Sequence changes in a minibinder against a bacterial PTS EIIB type-4 domain-containing protein

Target sequence: MLNLFLTRVDNRLVHGQVLEGWVPRLGVRTIYVADEALYEDDFNRTILEAMGQGVIKIIVITPANLAKTITSEAAGKFAVLFRDIKSVVEAFQAGFALRELNLGNIHPKPGATRLTDSVYVDANDIAGLRLLLANGVRIEARALPTEPGVEVTGGLLEG

Starting binder, 65 residues: MDYDFEIDGLLLKKLPRYNMQVDETDNREIYAYLAKDEDGTLYIIIVFYDKKTDTSTEKLIEYKR

The predicted pose of the binder on its target:
């Protein structure tokens, strides 16, 4: 997609690393947040959408509707944020044209192994990442645009 | 009679269970509140506090369920 500049997994979704780091660096004006639970949570959705303060447009949608929505509505430079890898896979399987994926923040949890300082993955995450790699998606772990990235390969996921 | 905010001519009382700090950076803090006016209409109040200028702005969003 010509106007898609970032597709990122971040357990915190929209916060300072995104709004003060990635958004200004990339010149993004619209952020789609694809998250089923947040979509159904009127209170927290309203708050998150207001964090853009009229400067950045923040739109909460479901992973299943992402591809359709960005095809019909997206104009200018945009980013897509997901809470977790499961949601990325859901959007991908519903037709979201994904070429590159940034793993920004995936917090420690039981059964997870450390992939980088900011990214911890369990067996389900690994299965999702392998599916994306098998479909030609490039995956990089990087919390901030000023950091060197770590390429996530099938070999890295096996170790 | 009792209120926590006056915004756009509305007197607004916070509901105790819905006060939160949404985000904080070196430059700003964001807070959210659920509140009601004198008629019982619900609002979300979002406060954007600018640390550099020690000023804030508010956004008022009518909350219908």
């Amino acid at each position: 997609m010509l106007n898609l500049f970032l597709t990122r997994v971040d357990n915190r979704l929209v916060h300072g690393q995104v709004l003060e780091g990635w958004v200004p660096r990339l010149g993004v004006r619209t952020i789609y947040v694809a998250d089923e639970a947040l979509y159904e949570d009127d209170f927290n959705r309203t708050i998150l959408e207001a964090m853009g303060q009229g400067v950045i447009k923040i739109i909460v949608i479901t992973p299943a509707n992402l591809a359709k929505t960005i095809t019909s509505e997206a104009a200018g430079k945009f980013a897509v944020l997901f809470r977790d890898i499961k949601s990325v896979v859901e959007a991908f399987q519903a037709g979201f044209a994904l070429r590159e994926l940034n793993l920004g923040n995936i917090h420690p949890k039981p059964g997870a192994t450390r992939l980088t300082d900011s990214v911890y993955v369990d067996a389900n995450d690994i299965a999702g990442l392998r599916l994306l790699l098998a479909n030609g998606v490039r995956i990089e772990a990087r919390a901030l645009p000023t950091e060197p990235g770590v390429e996530v390969t099938g070999g890295l996921l096996e170790g | 009679m009792d209120y926590d905010f006056e915004i756009d001519g509305l007197l607004l009382k916070k509901l105790p269970r819905y006060n939160m700090q949404v985000d904080e950076t070196d430059n700003r803090e964001i807070y959210a509140y659920l509140a009601k006016d004198e008629d019982g209409t619900l609002y979300i109040i979002i406060v954007f506090y600018d640390k550099k200028t020690d000023t804030s702005t508010e956004k008022l969003i009518e909350y219908k369920r």

The target site is largely helical. It offers a hydrophobic surface (Phe43, Thr46, Ile47, Ala50, Met51), along with Gly16, Leu19, polar Asn44, acidic Glu20 and Asp42, and the loop residues His15 and Gln53. The starting binder meets it mainly with side chains from strands 3 to 6. All structures and effects on binding reported here come from computation, not experiment. Each variant is compared with the parent, the best design up to that point, and mutations always refer to the binder.

Variant 1. With Arg28Lys and Phe48Thr, engagement with the target likely fades. In the parent, Arg28 on strand 4 grazes target Leu19 and Glu20, while Phe48 on strand 5 rests against target Gln53. The variant has no reliable pose. Losing the broad aromatic face may matter, but the two mutations cannot be separated.

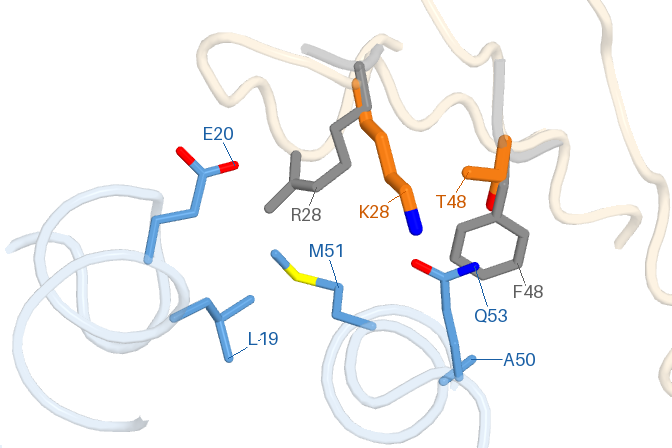
Arg28Lys and Phe48Thr, overlaid on the parent's pose near target Glu20 and Gln53, with old side chains gray, new ones orange and target residues blue. The close-ups each come from a single predicted structure, whose polar contacts are dashed; a bond that most other predictions lack is treated as absent in the text.

Variant 2. When Ala32Arg and Phe48Leu are applied, contact with the target should weaken. Ala32 on strand 4 sits against target Ile47, where a long, charged side chain is plausibly hard to accommodate. Leucine also removes the ring beside target Gln53. The complex cannot be modelled with confidence.

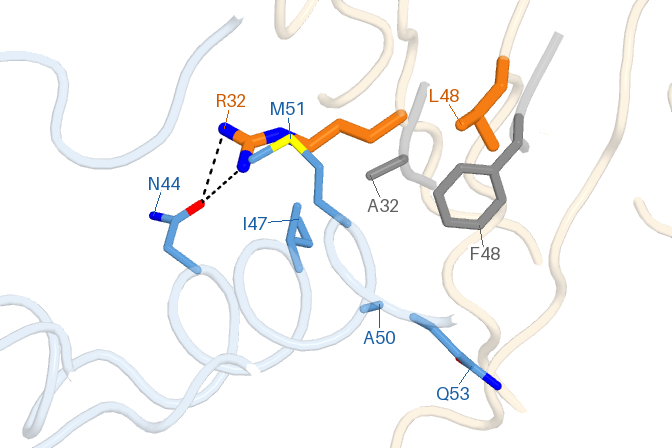
Ala32Arg and Phe48Leu near target Ile47, Met51 and Gln53.

Variant 3. Carrying Asn27Tyr and Ile61Leu, the binder is predicted to bind more weakly than the parent. The loop residue Asn27 only brushes target Glu20, and Ile61 on strand 6 lies against target Thr46. Leucine lacks the beta branch that suits a strand, though with the pose uncertain, the bulky tyrosine could equally be responsible.

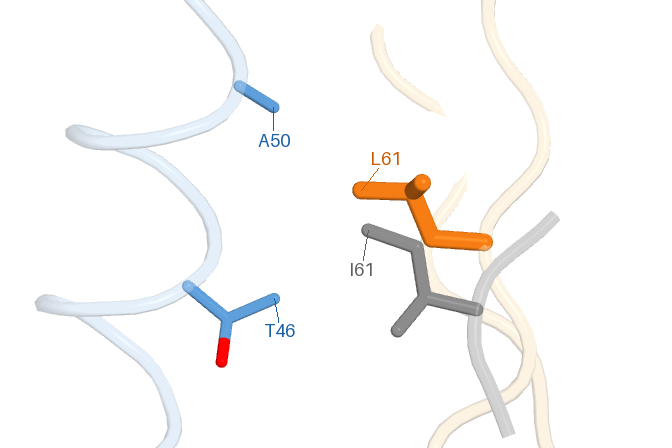
Ile61Leu near target Thr46 and Ala50.

Variant 4. The complex with the Ile46Phe, Phe48Gln variant is expected to be less tight than the parent's. Ile46 on strand 5 lightly touches target Thr46, Ile47 and Ala50. Phenylalanine may crowd that helix, while glutamine gives up the aromatic contact with target Gln53. No dependable pose emerges.

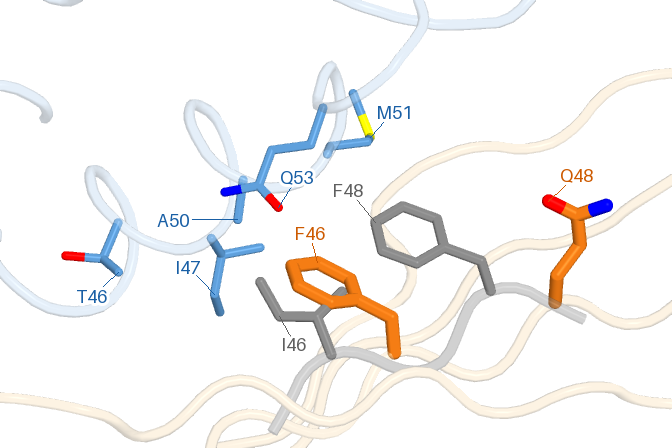
Ile46Phe and Phe48Gln near target Ile47, Ala50 and Gln53.

Variant 5. With Met20Lys and Asp39Asn, engagement likely intensifies. Met20 on strand 3 merely skims target Phe43, Asn44 and Ile47, whereas lysine's amino group donates a hydrogen bond to Asn44. Binder Arg28 also gains a salt bridge to target Glu20. Loop position 39 makes no lasting contact, although removing its charge may contribute. Both mutations are carried forward.

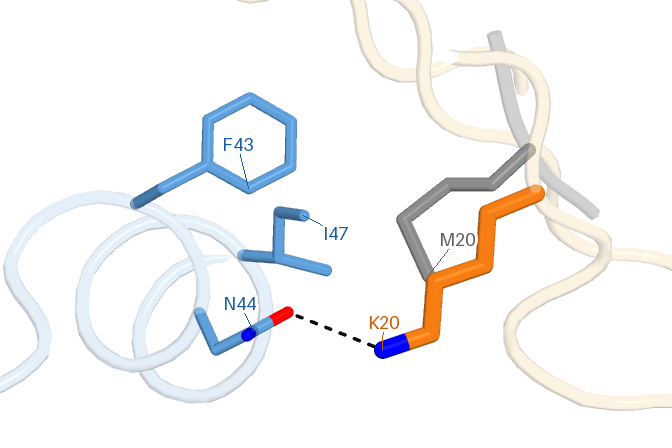
Met20Lys near target Phe43, Asn44 and Ile47.

Variant 6. When Asp50Asn and Tyr63Phe are applied, the modelled interaction strengthens. Phe63, in a loop, keeps the tyrosine's packing against target Asp42 and Phe43, so the hydroxyl appears dispensable. Position 50 on strand 5 stays clear of the target, and binder Asp23 loses contact with target Met51. The contacts leave the gain unexplained. Both mutations are retained.

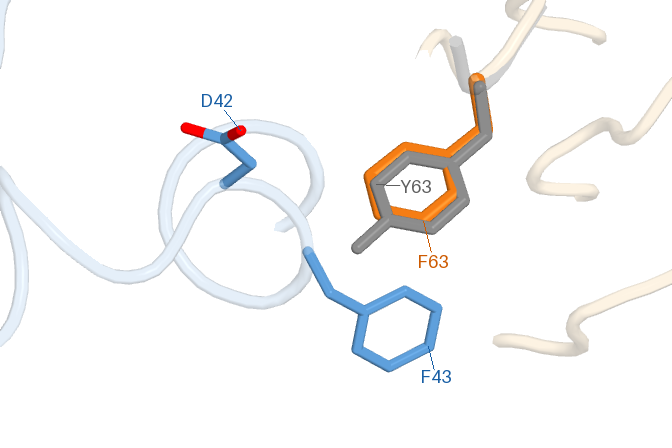
Tyr63Phe near target Asp42 and Phe43.

Variant 7. With Leu42Glu and Ser56Tyr, predicted binding is weaker than the parent's. Neither position, on strands 5 and 6, steadily touches the target before or after. However, binder Val22 loses its packing on target Met51, as does binder Leu34 on target Phe43, suggesting an indirect disturbance of the sheet.

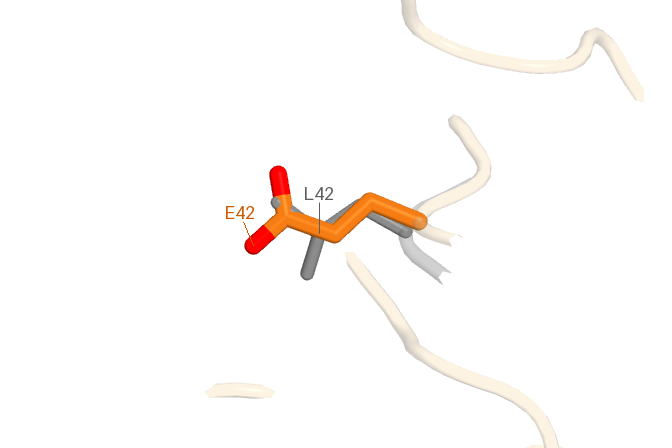
Leu42Glu, with no target residue close enough to show.

Variant 8. The Phe48Tyr, Ile61Val variant is expected to form a looser complex than the parent. Tyr48 still meets target Gln53 and Val61 still meets target Thr46, but a hydrogen bond from binder Asn27 to target Glu20 disappears. The added hydroxyl or the smaller valine may subtly shift the fit.

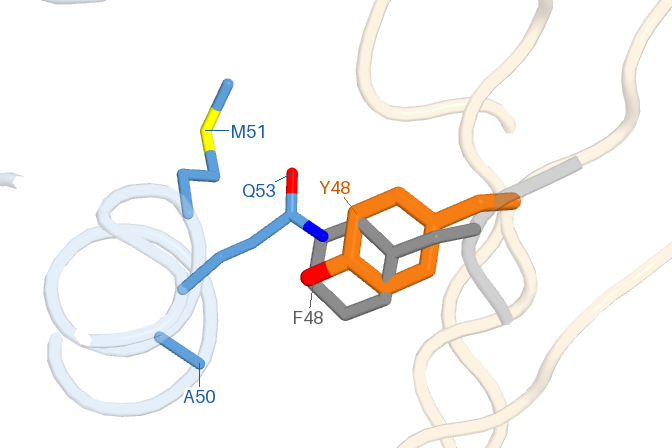
Phe48Tyr near target Ala50, Met51 and Gln53.

Variant 9. With Tyr18Leu and Lys59Tyr, engagement likely fades sharply. In the parent, the loop residue Tyr18 just reaches target Phe43, and Lys59 on strand 6 just reaches target Ala50. Such light contacts hardly explain so large a drop, and the variant's placement is unresolved.

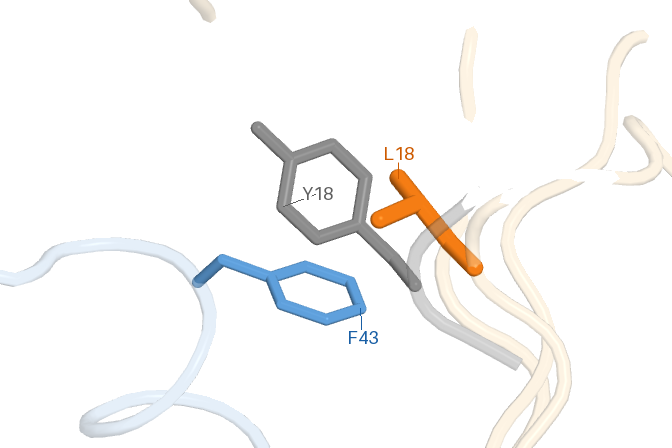
Tyr18Leu near target Phe43.

Variant 10. When Arg17Glu is applied alone, binding should strengthen. Neither side chain at this loop position holds a target contact, so the interface offers no direct explanation. The charge reversal might act through the loop's conformation or longer-range electrostatics. Glu17 joins the parent.

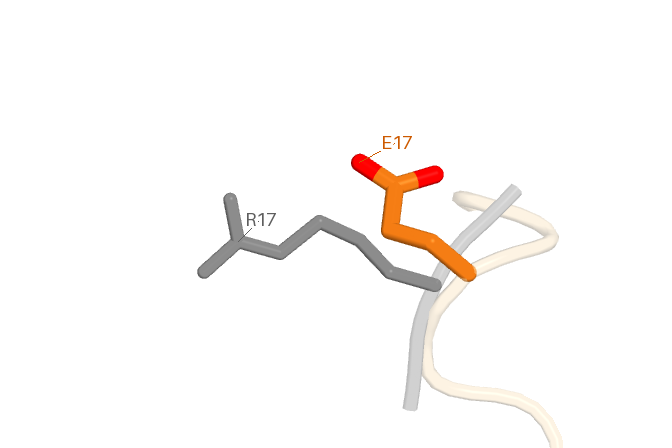
Arg17Glu, with no target residue close enough to show.

Variant 11. Carrying Arg28Leu and Ile46Val, the binder is predicted to bind far more weakly. Leucine cannot replace the arginine's salt bridge and only grazes target Glu20 and Gln53. Val46 now packs against target Ala50, and binder Thr25 and Phe48 gain contacts with target Gly16 and Met51, respectively. This added packing apparently fails to offset the lost charge pair.

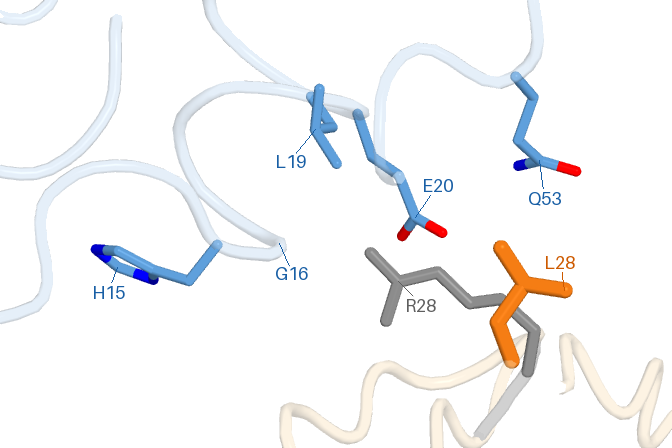
Arg28Leu near target Leu19, Glu20 and Gln53.

Variant 12. The complex with the Ile44Lys, Lys59Leu variant is expected to be much looser than the parent's. Ile44 on strand 5 nestles against target Phe43 and Thr46, where a charge would probably be costly to bury. Leucine replaces a lysine with only marginal contact to target Ala50. No trustworthy pose is obtained.

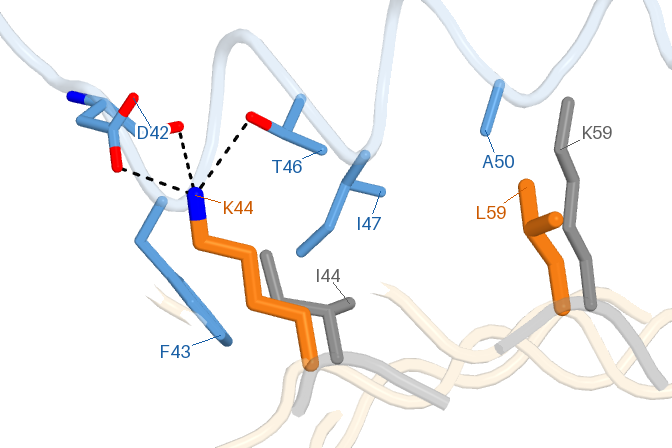
Ile44Lys and Lys59Leu near target Phe43, Thr46 and Ala50.

Variant 13. With Ala32Leu and Ile44Met, engagement likely falls steeply, and the pose is again uncertain. Both replacements are hydrophobic, so shape may matter as well as charge here. Leucine could overfill the space against target Ile47, and flexible methionine could fit target Phe43 and Thr46 less well than isoleucine.

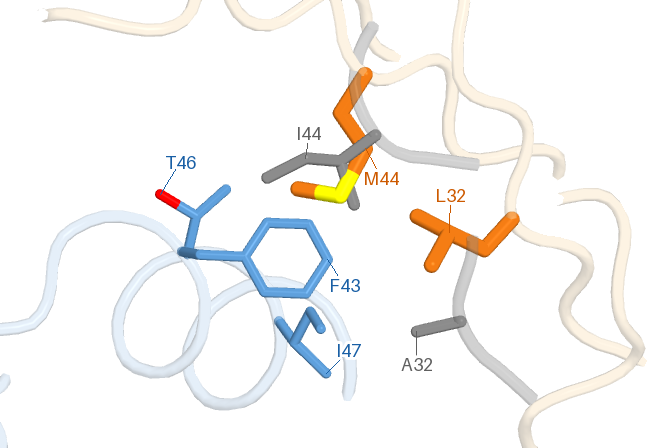
Ala32Leu and Ile44Met near target Phe43, Thr46 and Ile47.

Variant 14. When Arg28Thr and Phe63Trp are applied, binding should weaken greatly. Threonine reduces the salt bridge with target Glu20 to a hydrogen bond. The larger Trp63 keeps contact with target Phe43 but loses Asp42. Either change could account for the decline, which comes despite new packing of binder Thr25 on target Gly16.

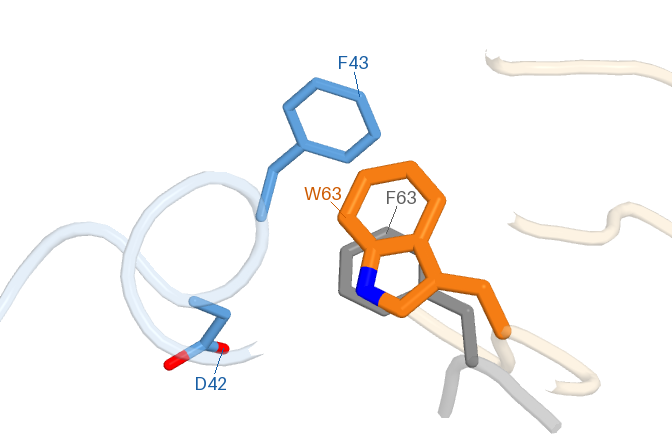
Phe63Trp near target Asp42 and Phe43.

Variant 15. With Asn27Lys and Lys59Gln, predicted binding is stronger than the parent's. Lys27 gives up the asparagine's hydrogen bond and only skirts target Glu20, although its positive charge may still favor that acidic neighborhood. Gln59 lightly touches target Gln53 as well as Ala50. These contacts do not clearly explain the gain. Both mutations are carried forward.

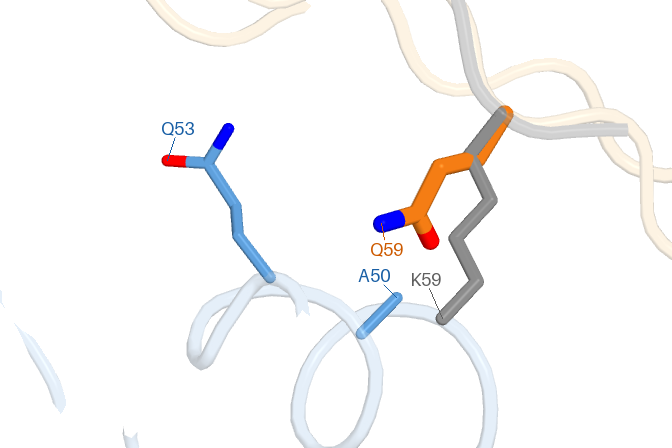
Lys59Gln near target Ala50 and Gln53.

Variant 16. The Leu11Gln, Leu42Glu variant is expected to bind far less tightly than the parent. Neither position, on strands 2 and 5, has a steady target contact, and the only new packing is binder Ile46 on target Ile47. Making two leucines polar may undermine the binder's own fold.

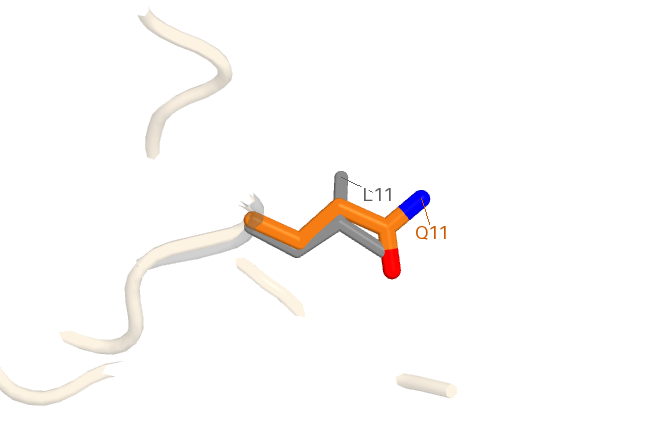
Leu11Gln, with no target residue close enough to show.

Variant 17. With Leu15Ile and Asn19Ala, engagement likely remains about steady. Both loop positions lack persistent target contacts before and after, consistent with the neutral result. The parent is kept.

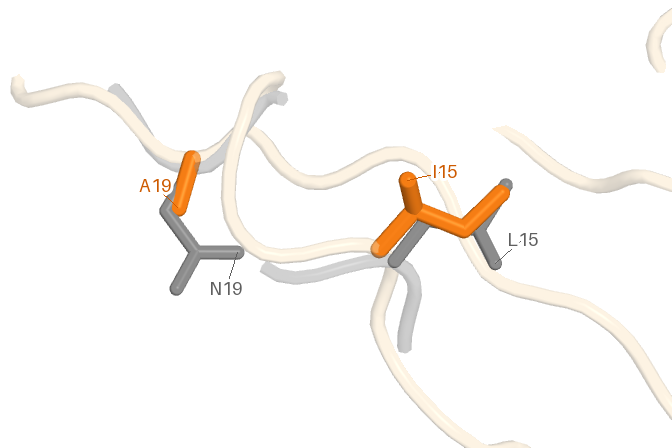
Leu15Ile and Asn19Ala, with no target residue close enough to show.

The best design overall is variant 15, which combines Arg17Glu, Met20Lys, Asn27Lys, Asp39Asn, Asp50Asn, Lys59Gln and Tyr63Phe. It has a confidently modelled interface and is predicted to bind far better than the starting binder.

Final sequence: MDYDFEIDGLLLKKLPEYNKQVDETDKREIYAYLAKDENGTLYIIIVFYNKKTDTSTEQLIEFKR

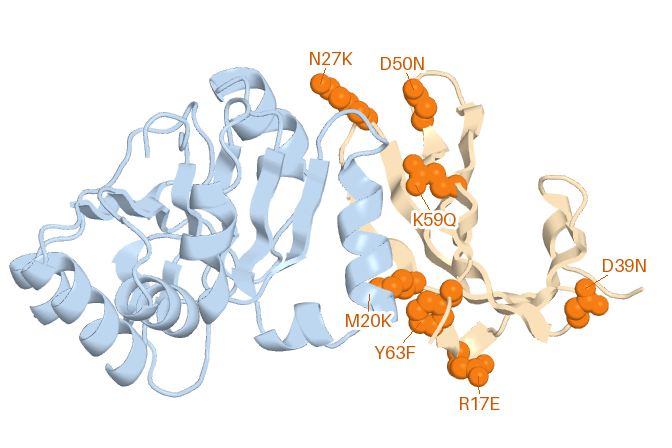
The final complex, with the target pale blue, the binder pale orange and side chains that differ from the start as orange spheres.

The predictions favor a closely fitted hydrophobic sheet against this target. Binder Tyr18, Leu34, Ile44 and Phe63 surround target Phe43, while Val22, Ile30 and a small Ala32 cover target Ile47 and Met51. Beta-branched isoleucines at binder positions 44 and 61 suit target Thr46, and phenylalanine at 48 suits target Gln53.

Around this surface, the predictions favor matched polar partners. Binder Arg28 forms a salt bridge and Thr25 a hydrogen bond with target Glu20. Binder Lys20 hydrogen-bonds to target Asn44, and binder Asp23 lies against target His15 while bonding to the backbone of Gly16.

The changes to avoid appear to be enlarging binder Ala32, replacing Arg28, Ile44 or Phe48, and making Leu11 or Leu42 polar, even though these leucines do not steadily touch the target. Each was tested only alongside another mutation, so these preferences remain inferences.